Designing a nanobody against a Streptomyces HD domain-containing protein

The target was an HD domain-containing protein from Streptomyces, in a sequence that may represent just one domain of it. The site lay around its N-terminus and took in nearby helices and loops.

Target sequence: MELRSAEELMDLLYACPPDARAHALRTAALLRRRHPADKELQVAGLVHGIGRLLRPGGVDGAADPAADAVRALLGERVSRLLRQHAAPADGRLSEEDALSLRQAAEEARAAGFDAGVLEDWRTVLELVAAGNYRLRTVD

Starting nanobody: QVQLVESGGGLVQPRGSLRLSCAASGFTGRIVVMSWYRQAPGKEREMVSTILVEVGNTNYSDSVKGRFTISRDNAKNTVYLHMNSLKPEDTAVYYCNAHAGGRGPWGQGTQVTVSS

Co-folded model of the target and the binder:
């Protein structure tokens, strides 16, 4: 499945179970705190868990359903971050920002803080999507 | 114009079953998620179930989990809510929606009444 608009992505995120949605929000919030200017990294944190929803039966296993789902909408960098995040976490660095994403997601799994509501992220998603669309547009 | 048409409601005895249908049309984009909501008198509209249209994955509110099943027929752009083991507390107007998160547009809904 390839997402084509921020509205489709928001609907997918709202369809997540509450615990998965809370984990996504916490991951994004941690990345925003650590990397306030890097909206693509923050959005990668918000969407990194959607692959479970996209697999039949909702189980982990496929390497890149999330990365492929967001490539057209959110761009190559966000897609690449999600692919590298899914790589084996044996302590070897693949990309520093992918390591930052993995670390934030692991910390968010144990955390209990209130990271707000999904609707607060709509504008950031739209900005990243709009930036990617302009980069892909040709004469 | 976007249209959502719910049908299949009615009066049913406790522990009974009903199947609701929702036909969606007039959307300019594709539909990624279909949802059922319900609203009892004096209460806010609440989520009942969602389905990811392409992959078929589903989610349910705790109040209906194990009793209700959402399903789809992508060939007809139709979503169903199979309701089993109905309780008086399930009495409400049921709405389908082509979004998650409780956003419009909404249809007229279909009334489900479970006698006490």
């Amino acid at each position: 499945m390839e997402l084509r608009s921020a509205e489709e992505l928001m609907d997918l995120l709202y369809a997540c179970p509450p615990d998965a949605r809370a984990h996504a929000l916490r991951t994004a919030a941690l990345l925003r705190r650590r990397h306030p200017a890097d909206k693509e990294l923050q959005v990668a944190g918000l969407v990194h868990g959607i692959g479970r929803l996209l697999r039949p039966g909702g189980v982990d296993g496929a390497a890149d359903p999330a990365a492929d789902a967001v490539r057209a909408l959110l761009g190559e960098r966000v897609s690449r971050l999600l692919r590298q995040h899914a790589a084996p976490a044996d302590g070897r660095l693949s990309e520093e920002d992918a390591l930052s994403l993995r670390q934030a997601a692991e910390e968010a799994r144990a955390a209990g803080f209130d990271a707000g509501v999904l609707e607060d992220w709509r504008t950031v998603l739209e900005l990243v999507a709009a930036g990617n669309y302009r980069l892909r547009t040709v004469d | 114009q976007v249209q959502l048409v719910e049908s299949g409601g009615g009066l049913v005895q406790p522990r009974g079953s009903l199947r609701l249908s929702c036909a969606a049309s007039g959307f300019t984009g594709r539909i990624v998620v279909m949802s059922w909501y319900r609203q009892a008198p004096g209460k806010e509209r609440e989520m009942v179930s969602t389905i990811l249209v392409e992959v078929g994955n589903t989610n349910y509110s705790d109040s209906v989990k194990g009793r209700f099943t959402i399903s789809r027929d992508n060939a007809k752009n139709t979503v169903y809510l199979h309701m089993n083991s109905l309780k008086p507390e399930d009495t409400a107007v049921y709405y389908c929606n082509a979004h998650a998160g409780g956003r419009g547009p909404w249809g007229q809904g279909t009334q489900v009444t479970v006698s006490s």

Residues are numbered sequentially along each chain, with no antibody numbering scheme. Every structure and binding outcome here was computed, and none was measured. Each trial added mutations to the current lead, the best design up to that point, and was compared with it.

The first trial was R30D, in CDR1, and computed binding went down. The binder's Arg30 had formed a salt bridge with the target's Glu8 and a hydrogen bond to the backbone of its Glu2, despite lying near the like-charged Arg4. Aspartate paired with Arg4 but gave up the other interactions, apparently a poor exchange.

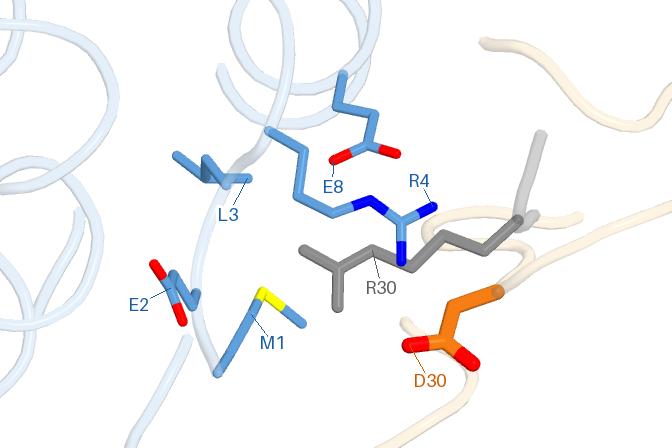
R30D near target Glu2, Arg4 and Glu8, with the old side chain in gray, the new one in orange and target residues in blue. Dashes in these pictures mark polar contacts in a single prediction; a bond that most other predictions lack is treated as absent in the text.

V55T, in CDR2, was predicted to be advantageous and became the current lead. Valine had simply rested against the target's Leu54. Threonine, similar in shape but carrying a hydroxyl, kept that contact, reached the target's Arg55 and hydrogen-bonded to its Leu53 backbone. The binder's Asn57 also gained a bond to the backbone of target Arg52. The added polar contacts probably explained the gain.

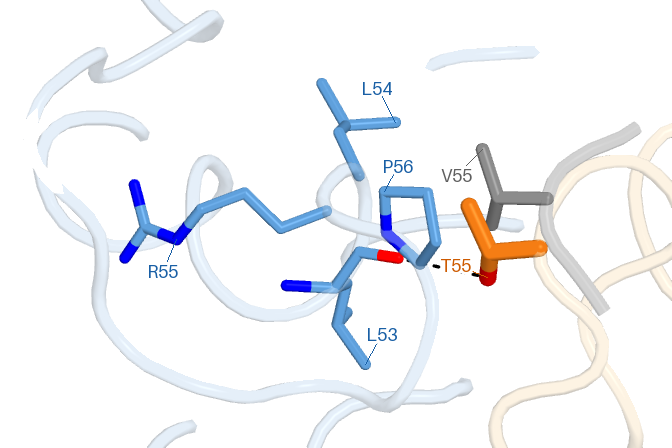
V55T beside target Leu53, Leu54, Arg55 and Pro56.

With T55R+R103L, computed binding fell sharply. Arginine at 55 touched the target's Met1 and bonded to its Leu54 backbone, but the Leu53 bond disappeared, as did some of the binder's Asn57 backbone bonds. In CDR3, leucine at 103 met the target's Tyr14 in place of salt bridges to Glu7 and Asp11. Either mutation could have been responsible.

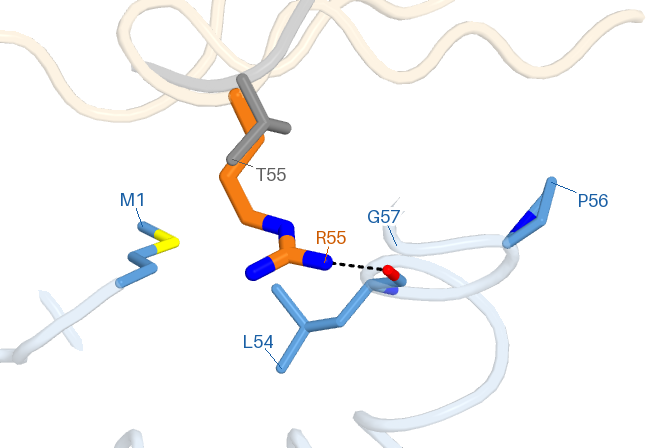
T55R near target Met1, Leu54, Pro56 and Gly57, with the old binder laid onto the new pose.

V33L+R103H was predicted to be damaging. In CDR1, Val33 had touched the target's Asp11 and Ala15, whereas leucine kept only Asp11. Histidine at 103, shorter than arginine and mostly uncharged, lost the salt bridges and only grazed the target's Glu7. The two effects could not be separated.

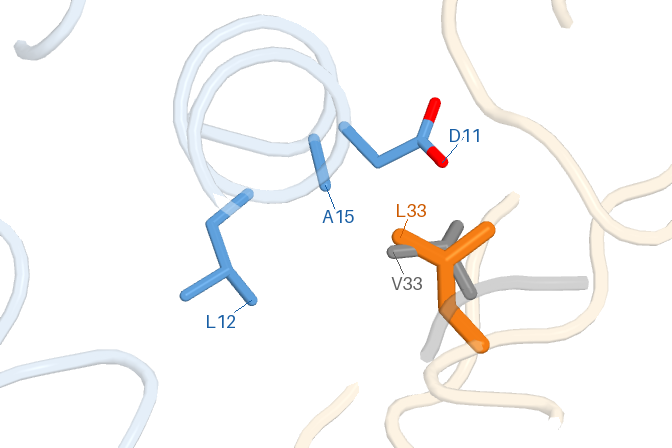
V33L beside target Asp11, Leu12 and Ala15.

Next came H99R, in CDR3, and computed binding went down. Arginine turned histidine's hydrogen bond with the target's Asp11 into a salt bridge and reached Tyr14. The backbone bond to Asp11 passed from the binder's Ala100 to Gly101 and Gly102, while its Val33 and Thr55 lost contact with target Asp11 and Arg55, respectively. These mixed changes did not clearly explain the decline.

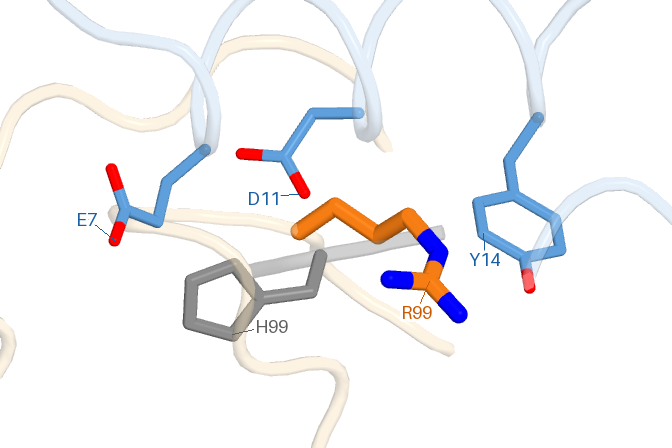
H99R with target Glu7, Asp11 and Tyr14.

T55S was predicted to be tolerated, with essentially no change, and the current lead kept its threonine. Serine preserved the hydrogen bond to the target's Leu53 backbone and the contact with Leu54, losing only that with target Arg55. This suggested that the hydroxyl mattered more than the methyl group.

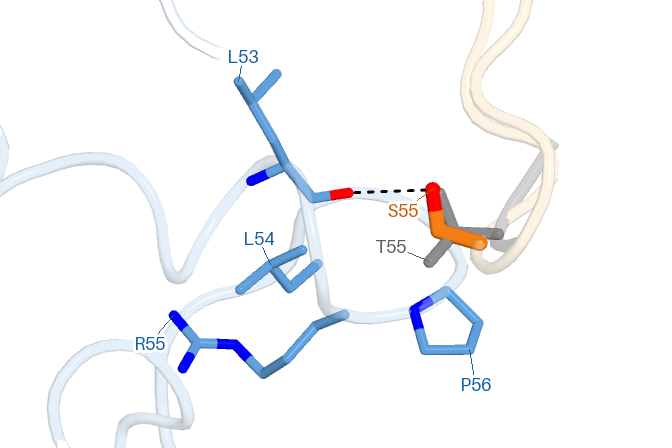
T55S next to target Leu53, Leu54, Arg55 and Pro56.

V32L+R103E lowered computed binding. Leucine at CDR1 position 32 touched the target's Met1 and Glu8, as valine had. Glutamate at 103 left the acidic Glu7 and Asp11 for the target's Tyr14 and a salt bridge with Arg21. The nanobody shifted, losing the Thr55 hydrogen bond and the contact between its Leu52 and target Leu12. The charge reversal may have driven that shift, but it was not tested alone.

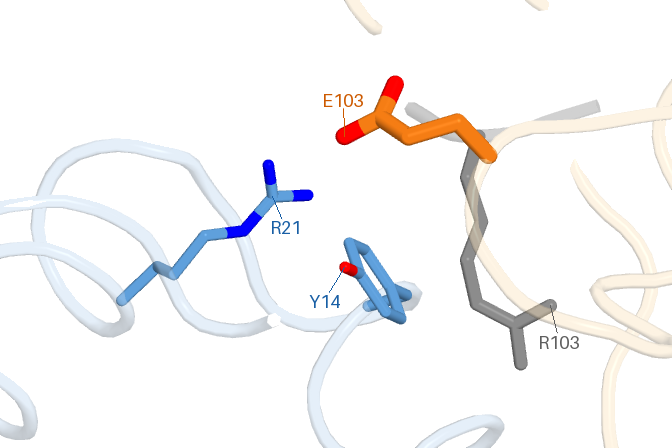
R103E near target Tyr14 and Arg21, with the old binder laid onto the new pose.

The pair R30A+T55A was predicted to be severely damaging. Alanine at 30 lost the salt bridge to the target's Glu8 and the bond to its Glu2 backbone. Alanine at 55 still touched target Leu54 but had no hydroxyl to offer the Leu53 backbone. Removing polar anchors from two loops at once plausibly accounted for so large a drop.

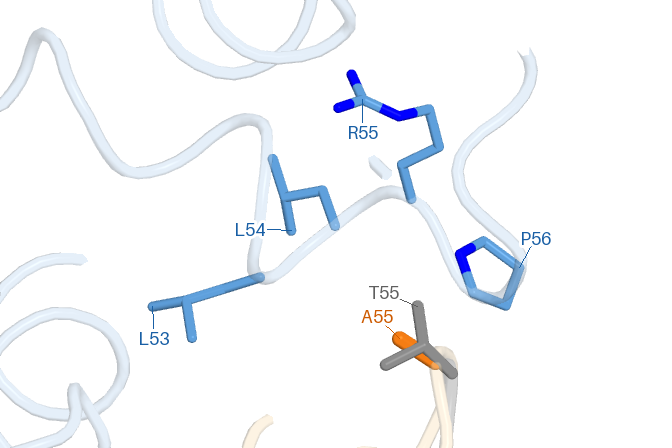
T55A beside target Leu53, Leu54, Arg55 and Pro56.

For N59D+G101P, computed binding went down. CDR2 position 59 only brushed the target near Pro17, as either asparagine or aspartate, while proline at CDR3 position 101 made fuller contact with target Tyr14 than glycine had. Elsewhere, Thr55 lost its hydrogen bond and the binder's Leu52 left target Leu12. The cost may have been indirect, and could not be assigned to one mutation.

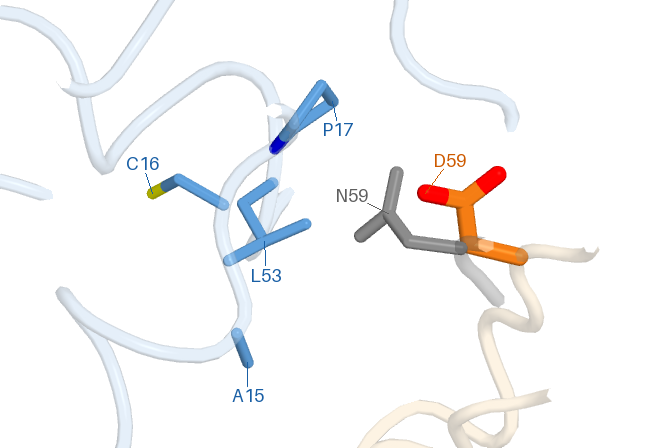
N59D near target Ala15, Cys16, Pro17 and Leu53.

A100S, in CDR3, was predicted to be damaging. Serine kept alanine's backbone bond to the target's Asp11 and added a bond to that residue's backbone, but lost contact with Ala15. In CDR2, Thr55 and Asn57 lost their bonds to the backbone of target Leu53 and Arg52, respectively. The local gain seemed to be outweighed by losses across the interface.

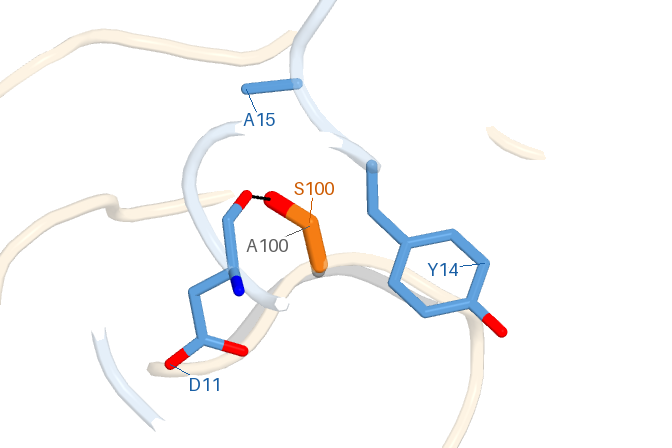
A100S with target Asp11, Tyr14 and Ala15.

With N57W, in CDR2, computed binding went up, and this design became the current lead. Asparagine had hydrogen-bonded to the target's backbone at Arg52, Leu53, Arg55 and Gly57. Tryptophan gave all of that up and lay against the target's Ala15, Pro17 and Leu53. Covering this nonpolar patch with a broad ring was apparently worth more than bonds for which water could compete.

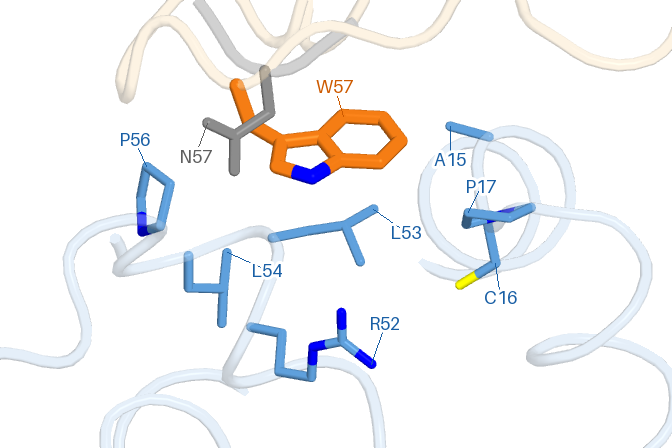
N57W among target Ala15, Pro17, Arg52, Leu53 and Pro56.

V32P brought computed binding down. Proline touched the target's Met1 and Glu8 just as valine had, so the contacts offered no explanation. Its ring may have constrained the CDR1 backbone unfavorably.

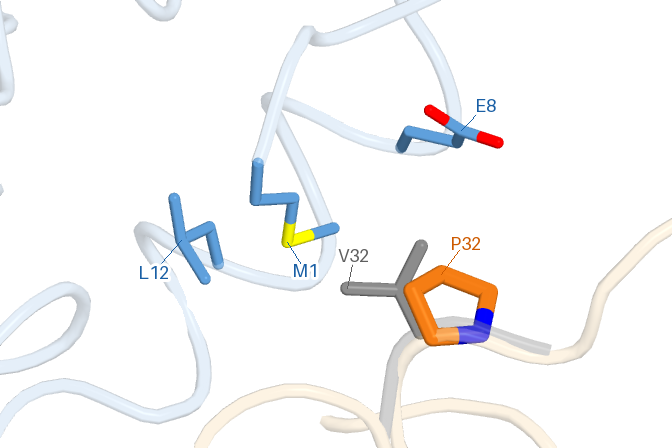
V32P beside target Met1, Glu8 and Leu12.

R30V was also predicted to be damaging. Valine only skimmed the target's Arg4 and Glu8, with neither the Glu8 salt bridge nor the Glu2 backbone bond. As with aspartate, removing the like-charge pairing with Arg4 did not seem to repay the loss of arginine's reach and charge.

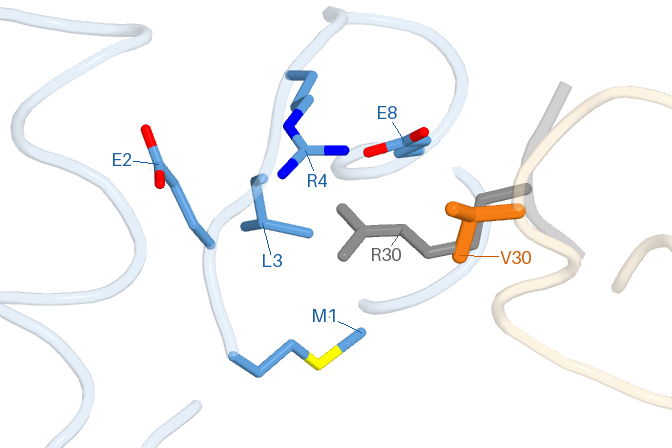
R30V near target Glu2, Arg4 and Glu8.

L52I+H99R raised computed binding, and both mutations passed into the current lead. In CDR2, isoleucine kept leucine's contacts with the target's Leu12 and Leu53. Arg99 again formed a salt bridge with target Asp11 and reached Tyr14, while the backbone bond to Asp11 moved from the binder's Ala100 to Gly101. This time the binder's Val33 held on to Asp11 and gained Ala15, which Trp57 relinquished. Since H99R alone had scored poorly earlier, the gain could have come from Ile52, from the pairing, or from arginine fitting better once Trp57 was present.

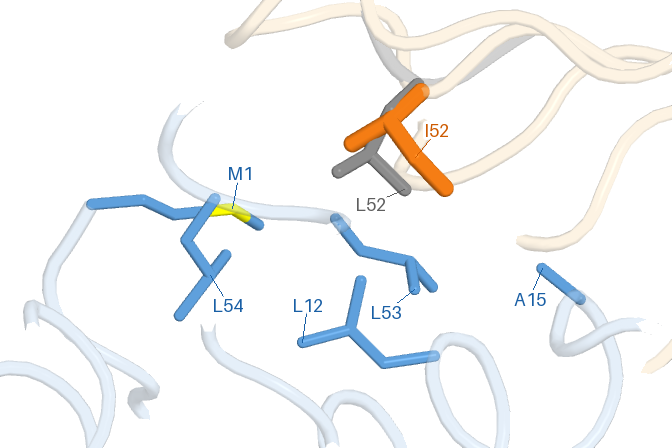
L52I among target Met1, Leu12, Ala15, Leu53 and Leu54.

Computed binding dropped steeply with T55Y+A100V. Tyrosine kept threonine's contacts with the target's Met1, Leu54 and Pro56, but bonded to the backbone of Met1 instead of Leu53. Valine at 100 met target Tyr14, where alanine had only grazed Asp11. The binder's Arg99 and Arg103 gained salt bridges to target Glu7, yet its Val32, Glu54 and Trp57 lost contacts. The added bulk may have disturbed the fit.

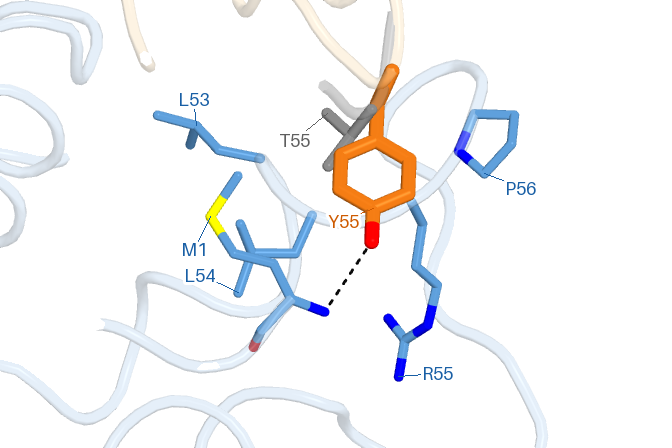
T55Y near target Met1, Leu53, Leu54 and Pro56.

I52V+G101S was predicted to be tolerated, leaving binding about level, and neither mutation was kept. Valine still reached the target's Leu12 and Leu53, and serine preserved glycine's backbone bond to target Asp11. The binder's Val32, Val33 and Trp57 lost some contact, at little apparent cost.

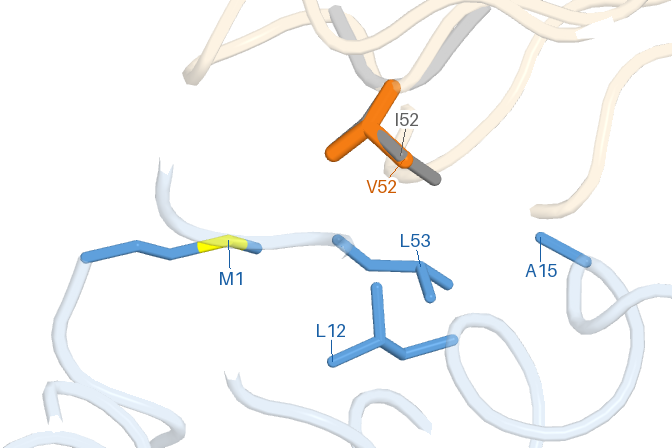
I52V beside target Met1, Leu12, Ala15 and Leu53.

W57P was predicted to be damaging. Tryptophan had spanned the target's Pro17, Leu53 and Pro56, whereas the much smaller proline lay against target Leu54, Arg55 and Pro56. The binder's Ile52 also lost touch with target Leu12. Uncovering the nonpolar patch was a likely cause.

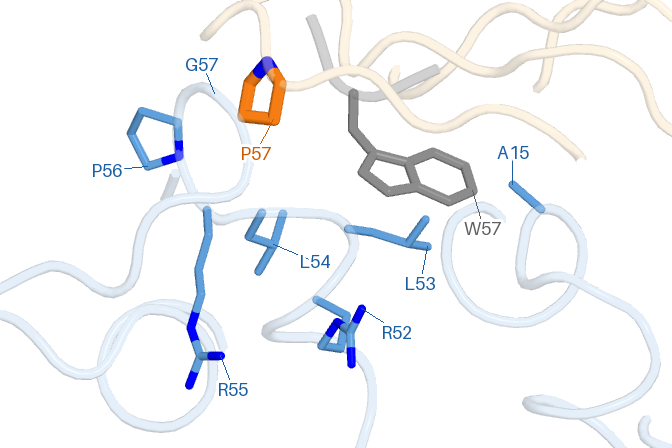
W57P near target Ala15, Leu53, Leu54, Arg55 and Pro56.

When T55Y was tried alone, computed binding went down. Tyrosine again kept the contacts with target Met1, Leu54 and Pro56 while moving the hydrogen bond from the Leu53 backbone to that of Met1. A hydroxyl therefore seemed most useful on a short side chain. The decline was smaller than with T55Y+A100V, suggesting that valine at 100 had added to the damage there.

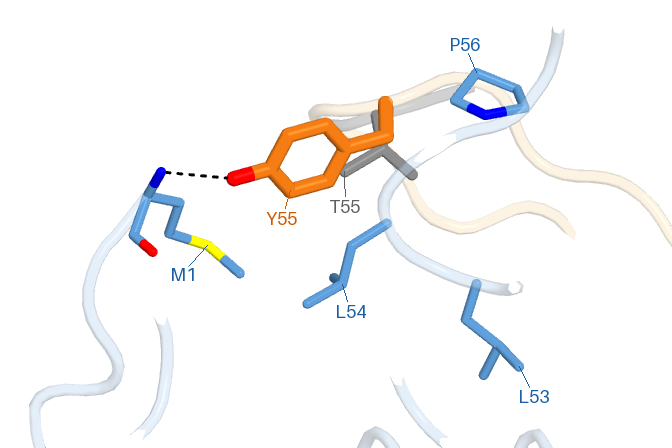
T55Y with target Met1, Leu53, Leu54 and Pro56.

The best design overall carried L52I+V55T+N57W+H99R. Its predicted binding was far better than that of the starting nanobody, and its interface was modelled with confidence.

Final nanobody: QVQLVESGGGLVQPRGSLRLSCAASGFTGRIVVMSWYRQAPGKEREMVSTIIVETGWTNYSDSVKGRFTISRDNAKNTVYLHMNSLKPEDTAVYYCNARAGGRGPWGQGTQVTVSS

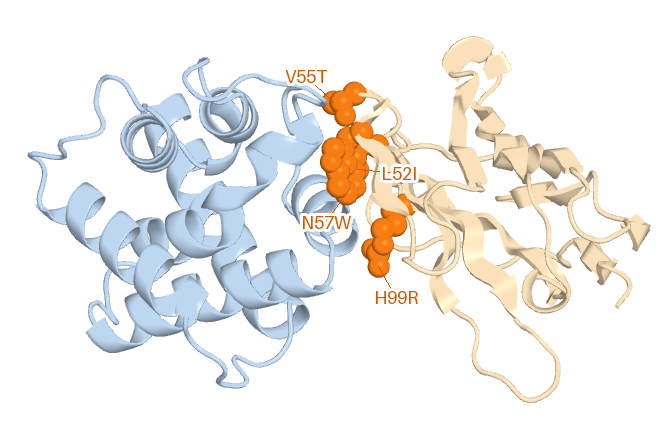
The whole final complex, with the target in pale blue, the binder in pale orange and the side chains that differ from the start as orange spheres.

For this target, the predictions favored a nonpolar core held by a few well-placed polar contacts. In CDR1, they favored arginine at 30, reaching the target's Glu8 and Glu2 backbone, with valines at 32 and 33 against its N-terminal helix. In CDR2, they favored an aliphatic residue at 52 against target Leu12 and Leu53, a small hydroxyl-bearing residue at 55 for the Leu53 backbone, and tryptophan at 57 over target Pro17, Leu53 and Pro56. CDR3 centered on the target's Asp11, which received backbone bonds from Gly101 and Gly102 and a salt bridge from Arg99, although that arginine was favored only alongside Ile52 and Trp57.

The predictions argued against short or acidic side chains at binder position 30, bulky ones at 55, proline at 32 or 57, and replacing Ala100. Designs that replaced Arg103 also fared worse, though always with a second mutation. A new salt bridge or hydrogen bond was often not enough to improve predicted binding when existing contacts were lost along with it.